Biochemist: The methionine that opens the target chain sits between the heavy-chain and light-chain loops of an antibody Fv. The target is a bacterial phosphoribosylglycinamide formyltransferase.

Its sequence is: MPHPVMFDDADPVLARVRTIALGLPEATEKIAHGRPTFRCGKMFAVYGGSRRGQTATVLPTALLLIPDPAERAALEQDTRFFVPAYLGAYGWLALELSADCDWAEVAELLDASFRQVAPARAITRLPE

The starting Fv is: VH: EVTLKESGPALVKPTQTLTLTCTFSGFSLTTILIGVGWIRQPPGKALEWLANIWWNDSKDYNPSLKNRLTISKDTSKNQVVLTMTNMDPVDTATYYCARIDNDDFDVWGQGTMVTVSS VL: DIQMTQSPSSLSASVGDRVTITCLASEDIEHFLAWYQQKPGKAPKLLIYAAIILQSGVPSRFSGSGSGTDYTLTISSLQPEDFATYYCQQHEDSPLTFGGGTKVEIK

Folding the sequences together gives this model.
């Protein structure tokens, strides 16, 4: 959708997210609704969002992703995660990021989300 | 209560410029993620998107009509203005303005019929 | 441009019937789809956004489903006030495009 830009291209947190997400096999970036979206055909991550029921409160450095089904219950109880507006209806969760966040954890979350949408050939190229 | 109302001429001659005003109430076009869009509907036909304007003055135009459309706002008057140049009989339609909340046209004006003929 | 093809273009149904309207996108639209109801002489009214989320004040007999290119609006038990034309609209990509409409008429 044509939409105002909701991110800063010079954002160092976004730069780290891009490095991880675009390092995944066949991953691409498309700007949609003013936000970076990361895709392997289908979306597996979005940079920026808002809490469900609080769309007027924009969280520009939140990372939206699809949780591993086996971990969903634990992540839903983890207070760092919240249900985002719009994509929350599809089971997505969101994590607010900062420069000092646990980037190994972010990489694991992005890998898990990627595995929910990617074709088998792309998944076989991932470690483990 | 959120309302929008379109105003402008009912009849325009070919080649003339159409100016439509959307006057709204119950919301402000300064609120983040709020916008106003214009959509038209020829008699008995499908809806066609024309243009959007957002709280931060960002503007989007239908590429097929981009050279003919100009959208602007006056937030102090709660108005959005659409200008469409070089009108043709095929542009005969009902013109709607609608509020955009995030990504959806959630409240529409009643529409105004514009007929283009000599 | 993403083309939106609705089917059927019209249908006749009785009060209480289950009605299904389909919308086919020419490309994957990633759930970025809305459904609108339009009664004669009136403006469209938003029913469903994000393909499945009911707009506030919309009766629960309306539901949306689908993914990728194929989307469906269902009215579980048609009411007299539901006789209208229904439009889908995608907002995955510019330009924003609408389906051709499905007219639901009383049988």
């Amino acid at each position: 959708m044509p939409h105002p830009v909701m991110f800063d291209d010079a954002d160092p947190v976004l730069a780290r997210v891009r490095t991880i997400a675009l390092g995944l096999p066949e991953a691409t970036e498309k700007i949609a609704h003013g936000r970076p979206t990361f895709r392997c055909g289908k979306m597996f991550a979005v940079y920026g969002g808002s809490r469900r029921g609080q769309t007027a409160t924009v969280l520009p450095t939140a990372l939206l992703l699809i949780p591993d089904p086996a971990e969903r219950a634990a992540l839903e109880q983890d207070t760092r995660f919240f249900v985002p507006a719009y994509l929350g209806a599809y089971g997505w969760l969101a994590l607010e990021l900062s420069a000092d966040c646990d980037w190994a954890e972010v990489a694991e979350l992005l890998d898990a989300s990627f595995r929910q949408v990617a074709p088998a050939r792309a998944i076989t190229r991932l470690p483990e | 209560e959120v309302t929008l109302k379109e105003s402008g001429p009912a009849l325009v001659k070919p080649t003339q410029t159409l100016t439509l005003t959307c006057t709204f109430s119950g919301f402000s076009l300064t609120t983040i993620l709020i916008g106003v869009g214009w959509i038209r509907q020829p008699p008995g036909k499908a809806l066609e998107w024309l243009a959007n304007i957002w709280w931060n003055d960002s503007k989007d135009y239908n590429p097929s009509l981009k050279n003919r459309l100009t959208i602007s706002k006056d937030t102090s008057k709660n108005q959005v203005v659409l200008t469409m140049t070089n009108m043709d009989p095929v542009d005969t339609a009902t013109y709607y303005c609608a509020r955009i909340d995030n990504d959806d046209f959630d409240v529409w004006g009643q529409g105004t019929m514009v007929t283009v003929s000599s | 441009d993403i083309q939106m093809t609705q089917s059927p273009s019209s249908l006749s149904a009785s009060v209480g019937d289950r009605v299904t309207i389909t919308c086919l996108a020419s490309e994957d639209i990633e759930h970025f789809l809305a459904w609108y109801q339009q009664k004669p002489g009136k403006a469209p009214k938003l029913l469903i956004y994000a393909a499945i989320i009911l707009q506030s004040g919309v009766p629960s007999r309306f539901s949306g489903s689908g993914s990728g290119t194929d989307y469906t609006l269902t009215i579980s038990s048609l009411q007299p006030e539901d006789f209208a034309t229904y439009y889908c609209q995608q907002h995955e990509d510019s330009p924003l495009t609408f389906g051709g409409g499905t007219k639901v008429e009383i049988k």

Structural biologist: All the structures and binding effects we discuss are computed, not measured. Numbering runs sequentially along each chain, with no antibody scheme.

Biochemist: The first step is light-chain H31G, at a histidine resting against target Y90. How does its affinity compare with the start?

Structural biologist: The predictions match closely, so the start remains the working design. Glycine only grazes Y90, and nearby light-chain contacts shift from target K42 and M43 toward R39. The histidine ring seems dispensable.

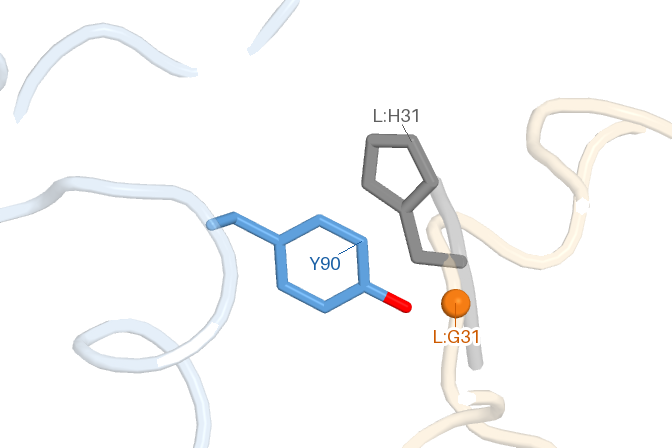
Light-chain H31G beside target Y90, with the old side chain gray, the new one orange and the target blue. Dashes in these pictures mark polar contacts in a single prediction; the text counts only contacts that most of the models share.

Biochemist: Light-chain E30 lies against target K42 and M43, hydrogen bonding to the M43 backbone. Does E30Q bind more tightly or more loosely?

Structural biologist: More tightly, by prediction, and it becomes the working design. Glutamine keeps those contacts and adds a hydrogen bond to the backbone of target G41. Its amide can donate to a carbonyl, which glutamate cannot, and that probably explains the gain.

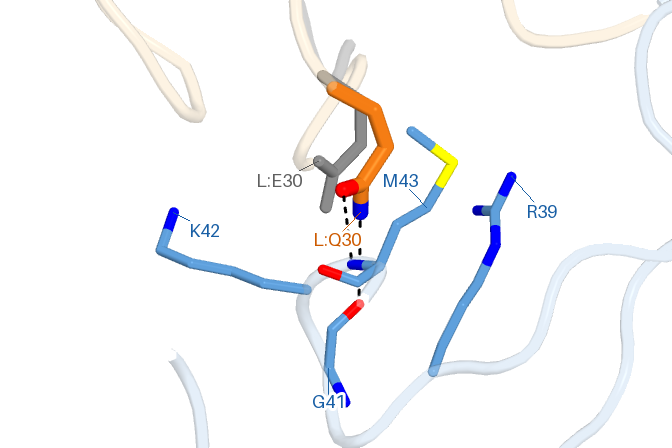
Light-chain E30Q with target R39, G41, K42 and M43.

Biochemist: Light-chain Q30F replaces that glutamine, together with heavy-chain S58V, at a serine touching target P4. Does the pair lose affinity?

Structural biologist: Yes, predicted affinity is lost, and neither edit stays. Valine still meets P4. Phenylalanine leans on target R39, K42 and M43 but makes no backbone hydrogen bonds. Losing those is a plausible cause, though the valine may share the blame.

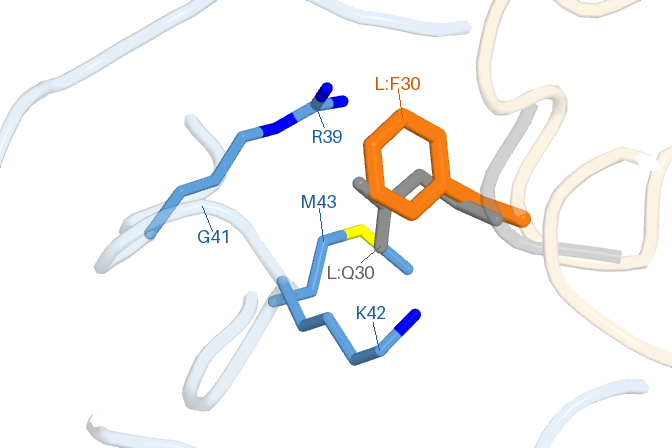
Light-chain Q30F with target R39, G41, K42 and M43.

Biochemist: Heavy-chain N102 touches target Y86 in the working design. Does N102D reduce the hold?

Structural biologist: No, the modelled hold is about the same, and asparagine stays. Aspartate keeps the Y86 contact and hydrogen bonds to target H3. Meanwhile target H33 trades its hydrogen bonding from light-chain H91 to heavy-chain D103, so gains and losses may cancel.

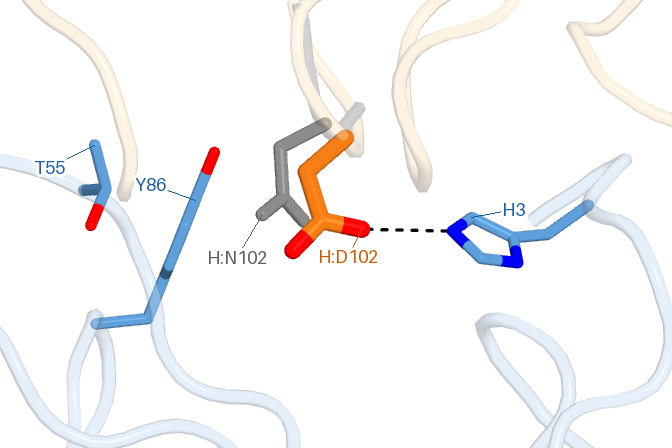
Heavy-chain N102D with target H3, T55 and Y86.

Biochemist: Heavy-chain D60 sits against target P2. How does D60Y compare with the working design?

Structural biologist: It comes out ahead in predicted affinity and is carried forward. Tyrosine spans target P2, H3 and P4 and hydrogen bonds to the H3 backbone. Heavy-chain W54 also gains contact with P2, including a hydrogen bond to its backbone. Aromatic rings pair well with prolines, so better coverage of this stretch is the likely benefit.

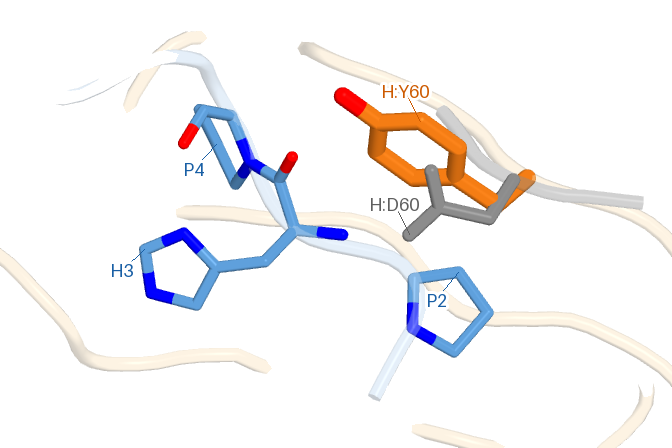
Heavy-chain D60Y with target P2, H3 and P4.

Biochemist: Heavy-chain N102 now touches target T55 and hydrogen bonds to it. Is binding tighter or looser with N102F?

Structural biologist: Looser in the prediction, so the edit is dropped. The ring leaves T55 for target S50, R52, A56 and A85. Since aspartate is tolerated here, the position may prefer a small polar residue to a bulky one that cannot hydrogen bond.

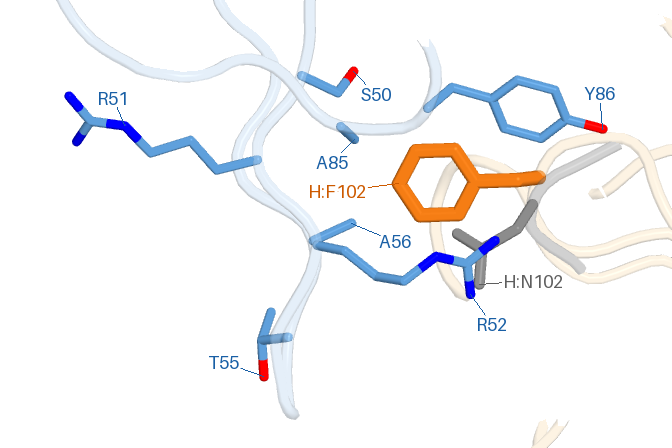
Heavy-chain N102F with target S50, R52, T55, A56 and A85.

Biochemist: Next come light-chain H31V and H91D together. H31 meets target Y90, while H91 touches target M1 and H33 and hydrogen bonds to both. Is affinity lost?

Structural biologist: No, predicted affinity rises, and both edits join the working design. Valine still meets Y90. Aspartate preserves the backbone pairing with M1 and the hydrogen bonds to H33, while target Y86 switches from light-chain A50 to I53. A compact acid may suit a spot near both a histidine and the target's amino terminus, but the contacts change little and neither edit can claim the gain alone.

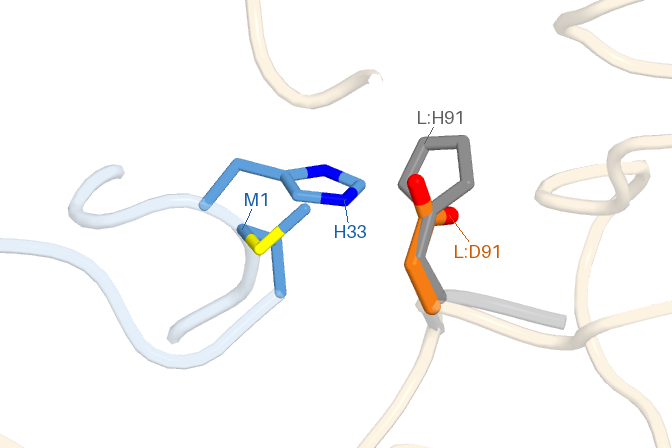
Light-chain H91D with target M1 and H33.

Biochemist: Light-chain V31I enlarges that valine beside target Y90. Does it weaken the hold?

Structural biologist: No, the computed hold is essentially unaffected, and valine stays. Isoleucine reaches target L87 as well as Y90, to no clear benefit. Taken with the glycine result, that suggests a permissive position.

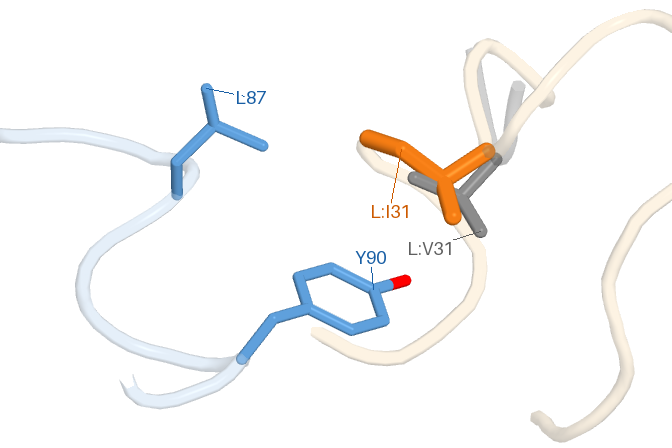
Light-chain V31I with target L87 and Y90.

Biochemist: Heavy-chain D101 only brushes target Y86. How does D101E compare in affinity?

Structural biologist: It is predicted to match the working design closely and is not kept. Glutamate finds no lasting partner, although heavy-chain D103 gains a hydrogen bond to target H33. Either acid probably sits too far out to matter much.

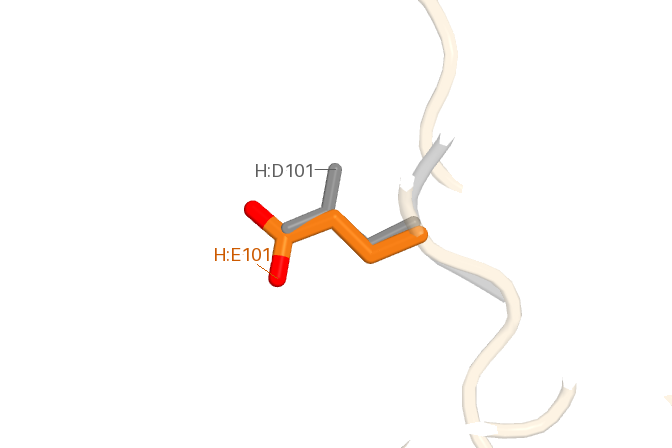
Heavy-chain D101E, with no target residue near enough to be drawn.

Biochemist: Heavy-chain D103 contacts target M1 and H33, and light-chain I52 contacts target A89 and Y90. Do D103F and I52W together tighten or loosen binding?

Structural biologist: Predicted binding is far looser, and both are discarded. Phenylalanine meets target H3, H33 and Y86 but leaves M1, while tryptophan keeps Y90 and loses A89. The large rings may fit poorly, or the lost acid may matter. This step cannot separate the two edits.

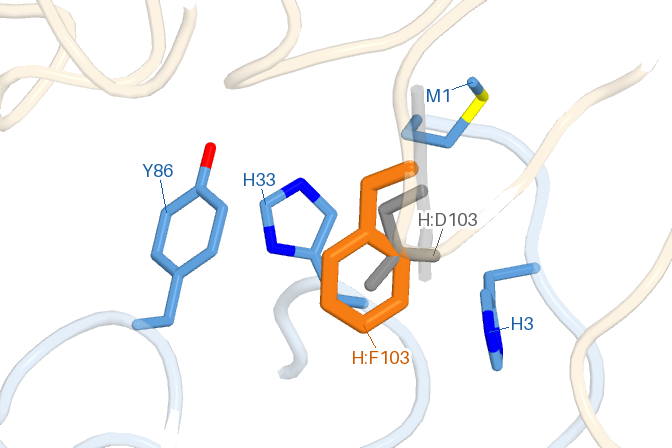
Heavy-chain D103F with target M1, H3, H33 and Y86.

Biochemist: Light-chain A51 scarcely reaches target Y90, and light-chain D91 hydrogen bonds to target M1 and H33. Does combining A51R with D91N cost affinity?

Structural biologist: Yes, the predicted loss is large, and neither is kept. Arginine hydrogen bonds to Y90, but neighbouring light-chain I52 loses target A89. Asparagine retains the bonds made through its backbone and loses the side-chain bond to H33. Removing the acid, adding a bulky cation, or both could be responsible.

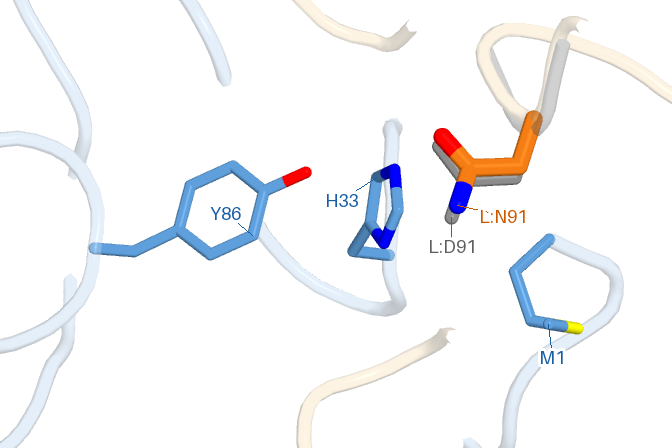
Light-chain D91N with target M1, H33 and Y86.

Biochemist: Light-chain E92 forms salt bridges with target K30 and R39. Does E92D reduce the hold?

Structural biologist: Yes, the modelled hold is reduced, so glutamate stays. The salt bridges survive, and light-chain D93 even adds contact with K30, so the contacts don't explain the loss. Perhaps the shorter acid reaches its partners with poorer geometry.

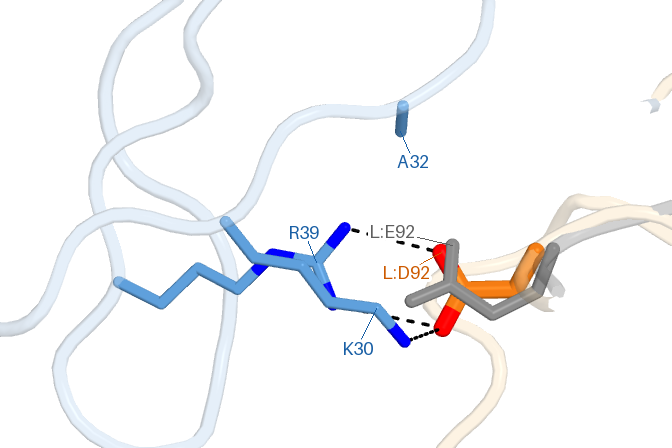
Light-chain E92D with target K30, A32 and R39.

Biochemist: Light-chain F32 nestles against target H33 and M43. How does F32Q compare with the working design?

Structural biologist: It falls short in predicted affinity and is set aside. Glutamine hydrogen bonds to H33 but gives up the ring's close fit against H33 and M43. A polar bond apparently cannot replace that nonpolar surface.

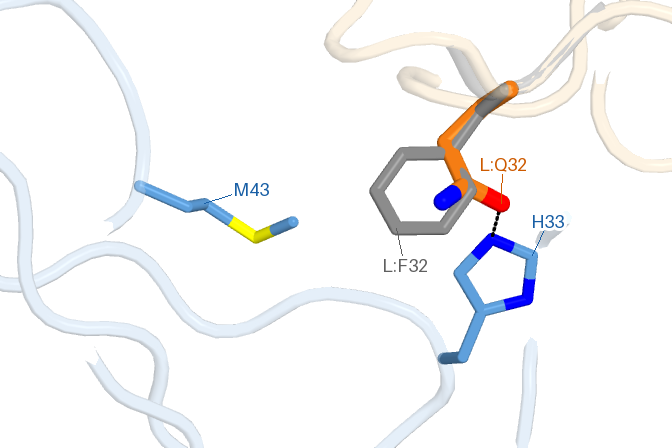
Light-chain F32Q with target H33 and M43.

Biochemist: Light-chain E92 pairs with target K30 and R39, and light-chain D93 with K30. Is binding tighter or looser with E92V and D93T?

Structural biologist: It is expected to be far looser, so both acids stay. Valine merely skims target M1 and H33, and threonine skims M1. The acids' salt bridges vanish, and light-chain D28 and Q30 also lose target K42. Charge pairing with this basic patch looks important, though each edit's share is unknown.

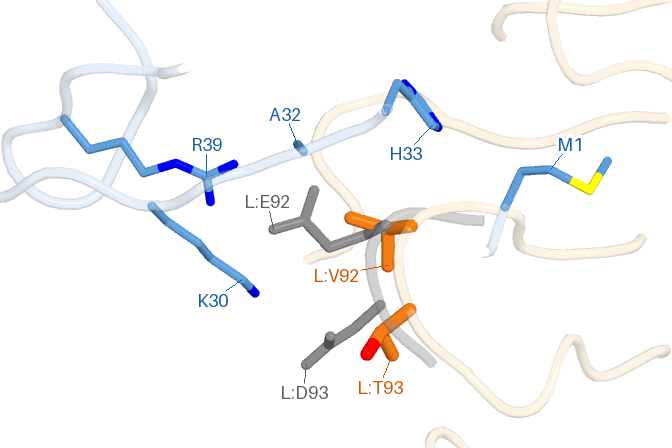
Light-chain E92V and D93T with target M1, K30, A32, H33 and R39.

Biochemist: Heavy-chain N102 hydrogen bonds to target T55 and touches Y86, while light-chain E92 bridges target K30 and R39. Do N102S and E92D together lessen the hold?

Structural biologist: Yes, the predicted hold weakens, and the working design stands. Serine keeps Y86 but loses T55, and aspartate again keeps the salt bridges. E92D is unfavorable alone and could account for this, leaving the serine's effect unclear.

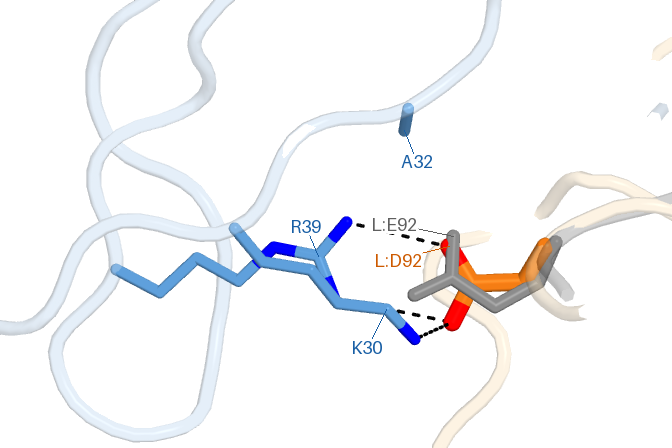
Light-chain E92D, made alongside heavy-chain N102S, with target K30, A32 and R39.

Biochemist: Which design is best overall?

Structural biologist: The one carrying heavy-chain D60Y and light-chain E30Q, H31V and H91D. It is predicted to bind far better than the start, with a confidently modelled interface.

Its sequence is: VH: EVTLKESGPALVKPTQTLTLTCTFSGFSLTTILIGVGWIRQPPGKALEWLANIWWNDSKYYNPSLKNRLTISKDTSKNQVVLTMTNMDPVDTATYYCARIDNDDFDVWGQGTMVTVSS VL: DIQMTQSPSSLSASVGDRVTITCLASEDIQVFLAWYQQKPGKAPKLLIYAAIILQSGVPSRFSGSGSGTDYTLTISSLQPEDFATYYCQQDEDSPLTFGGGTKVEIK

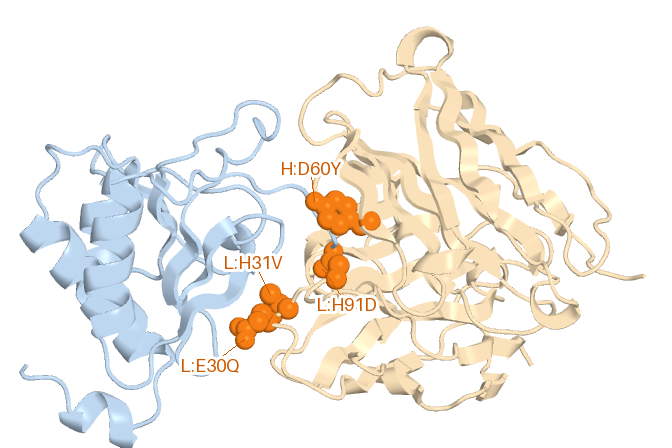
The whole final complex, with the target pale blue, the binder pale orange and side chains that differ from the start as orange spheres.

Biochemist: So what does this target want from a binder?

Structural biologist: The predictions favor aromatic cover for target M1 through P4, supplied by heavy-chain W49, W54, W55 and Y60, with hydrogen bonds to the target backbone. Light-chain position 91 links target M1 and H33, and aspartate is favored there, at least alongside light-chain V31. The basic patch of target K30, R39 and K42 suits the acids at light-chain E92, D93 and D28, with glutamate's full length preferred at 92. Light-chain position 30 does best with an amide for the backbone of target G41 and M43, and position 32 with a ring against target H33 and M43.

Light-chain position 31 and heavy-chain position 101 tolerate the substitutions tried. The predictions argue against neutralizing light-chain E92 and D93 together, swapping light-chain F32 for a polar amide, or putting a large ring at heavy-chain 102. Bulky residues at heavy-chain 103 and light-chain 30, 51 and 52 are also suspect, though that evidence comes only from paired edits.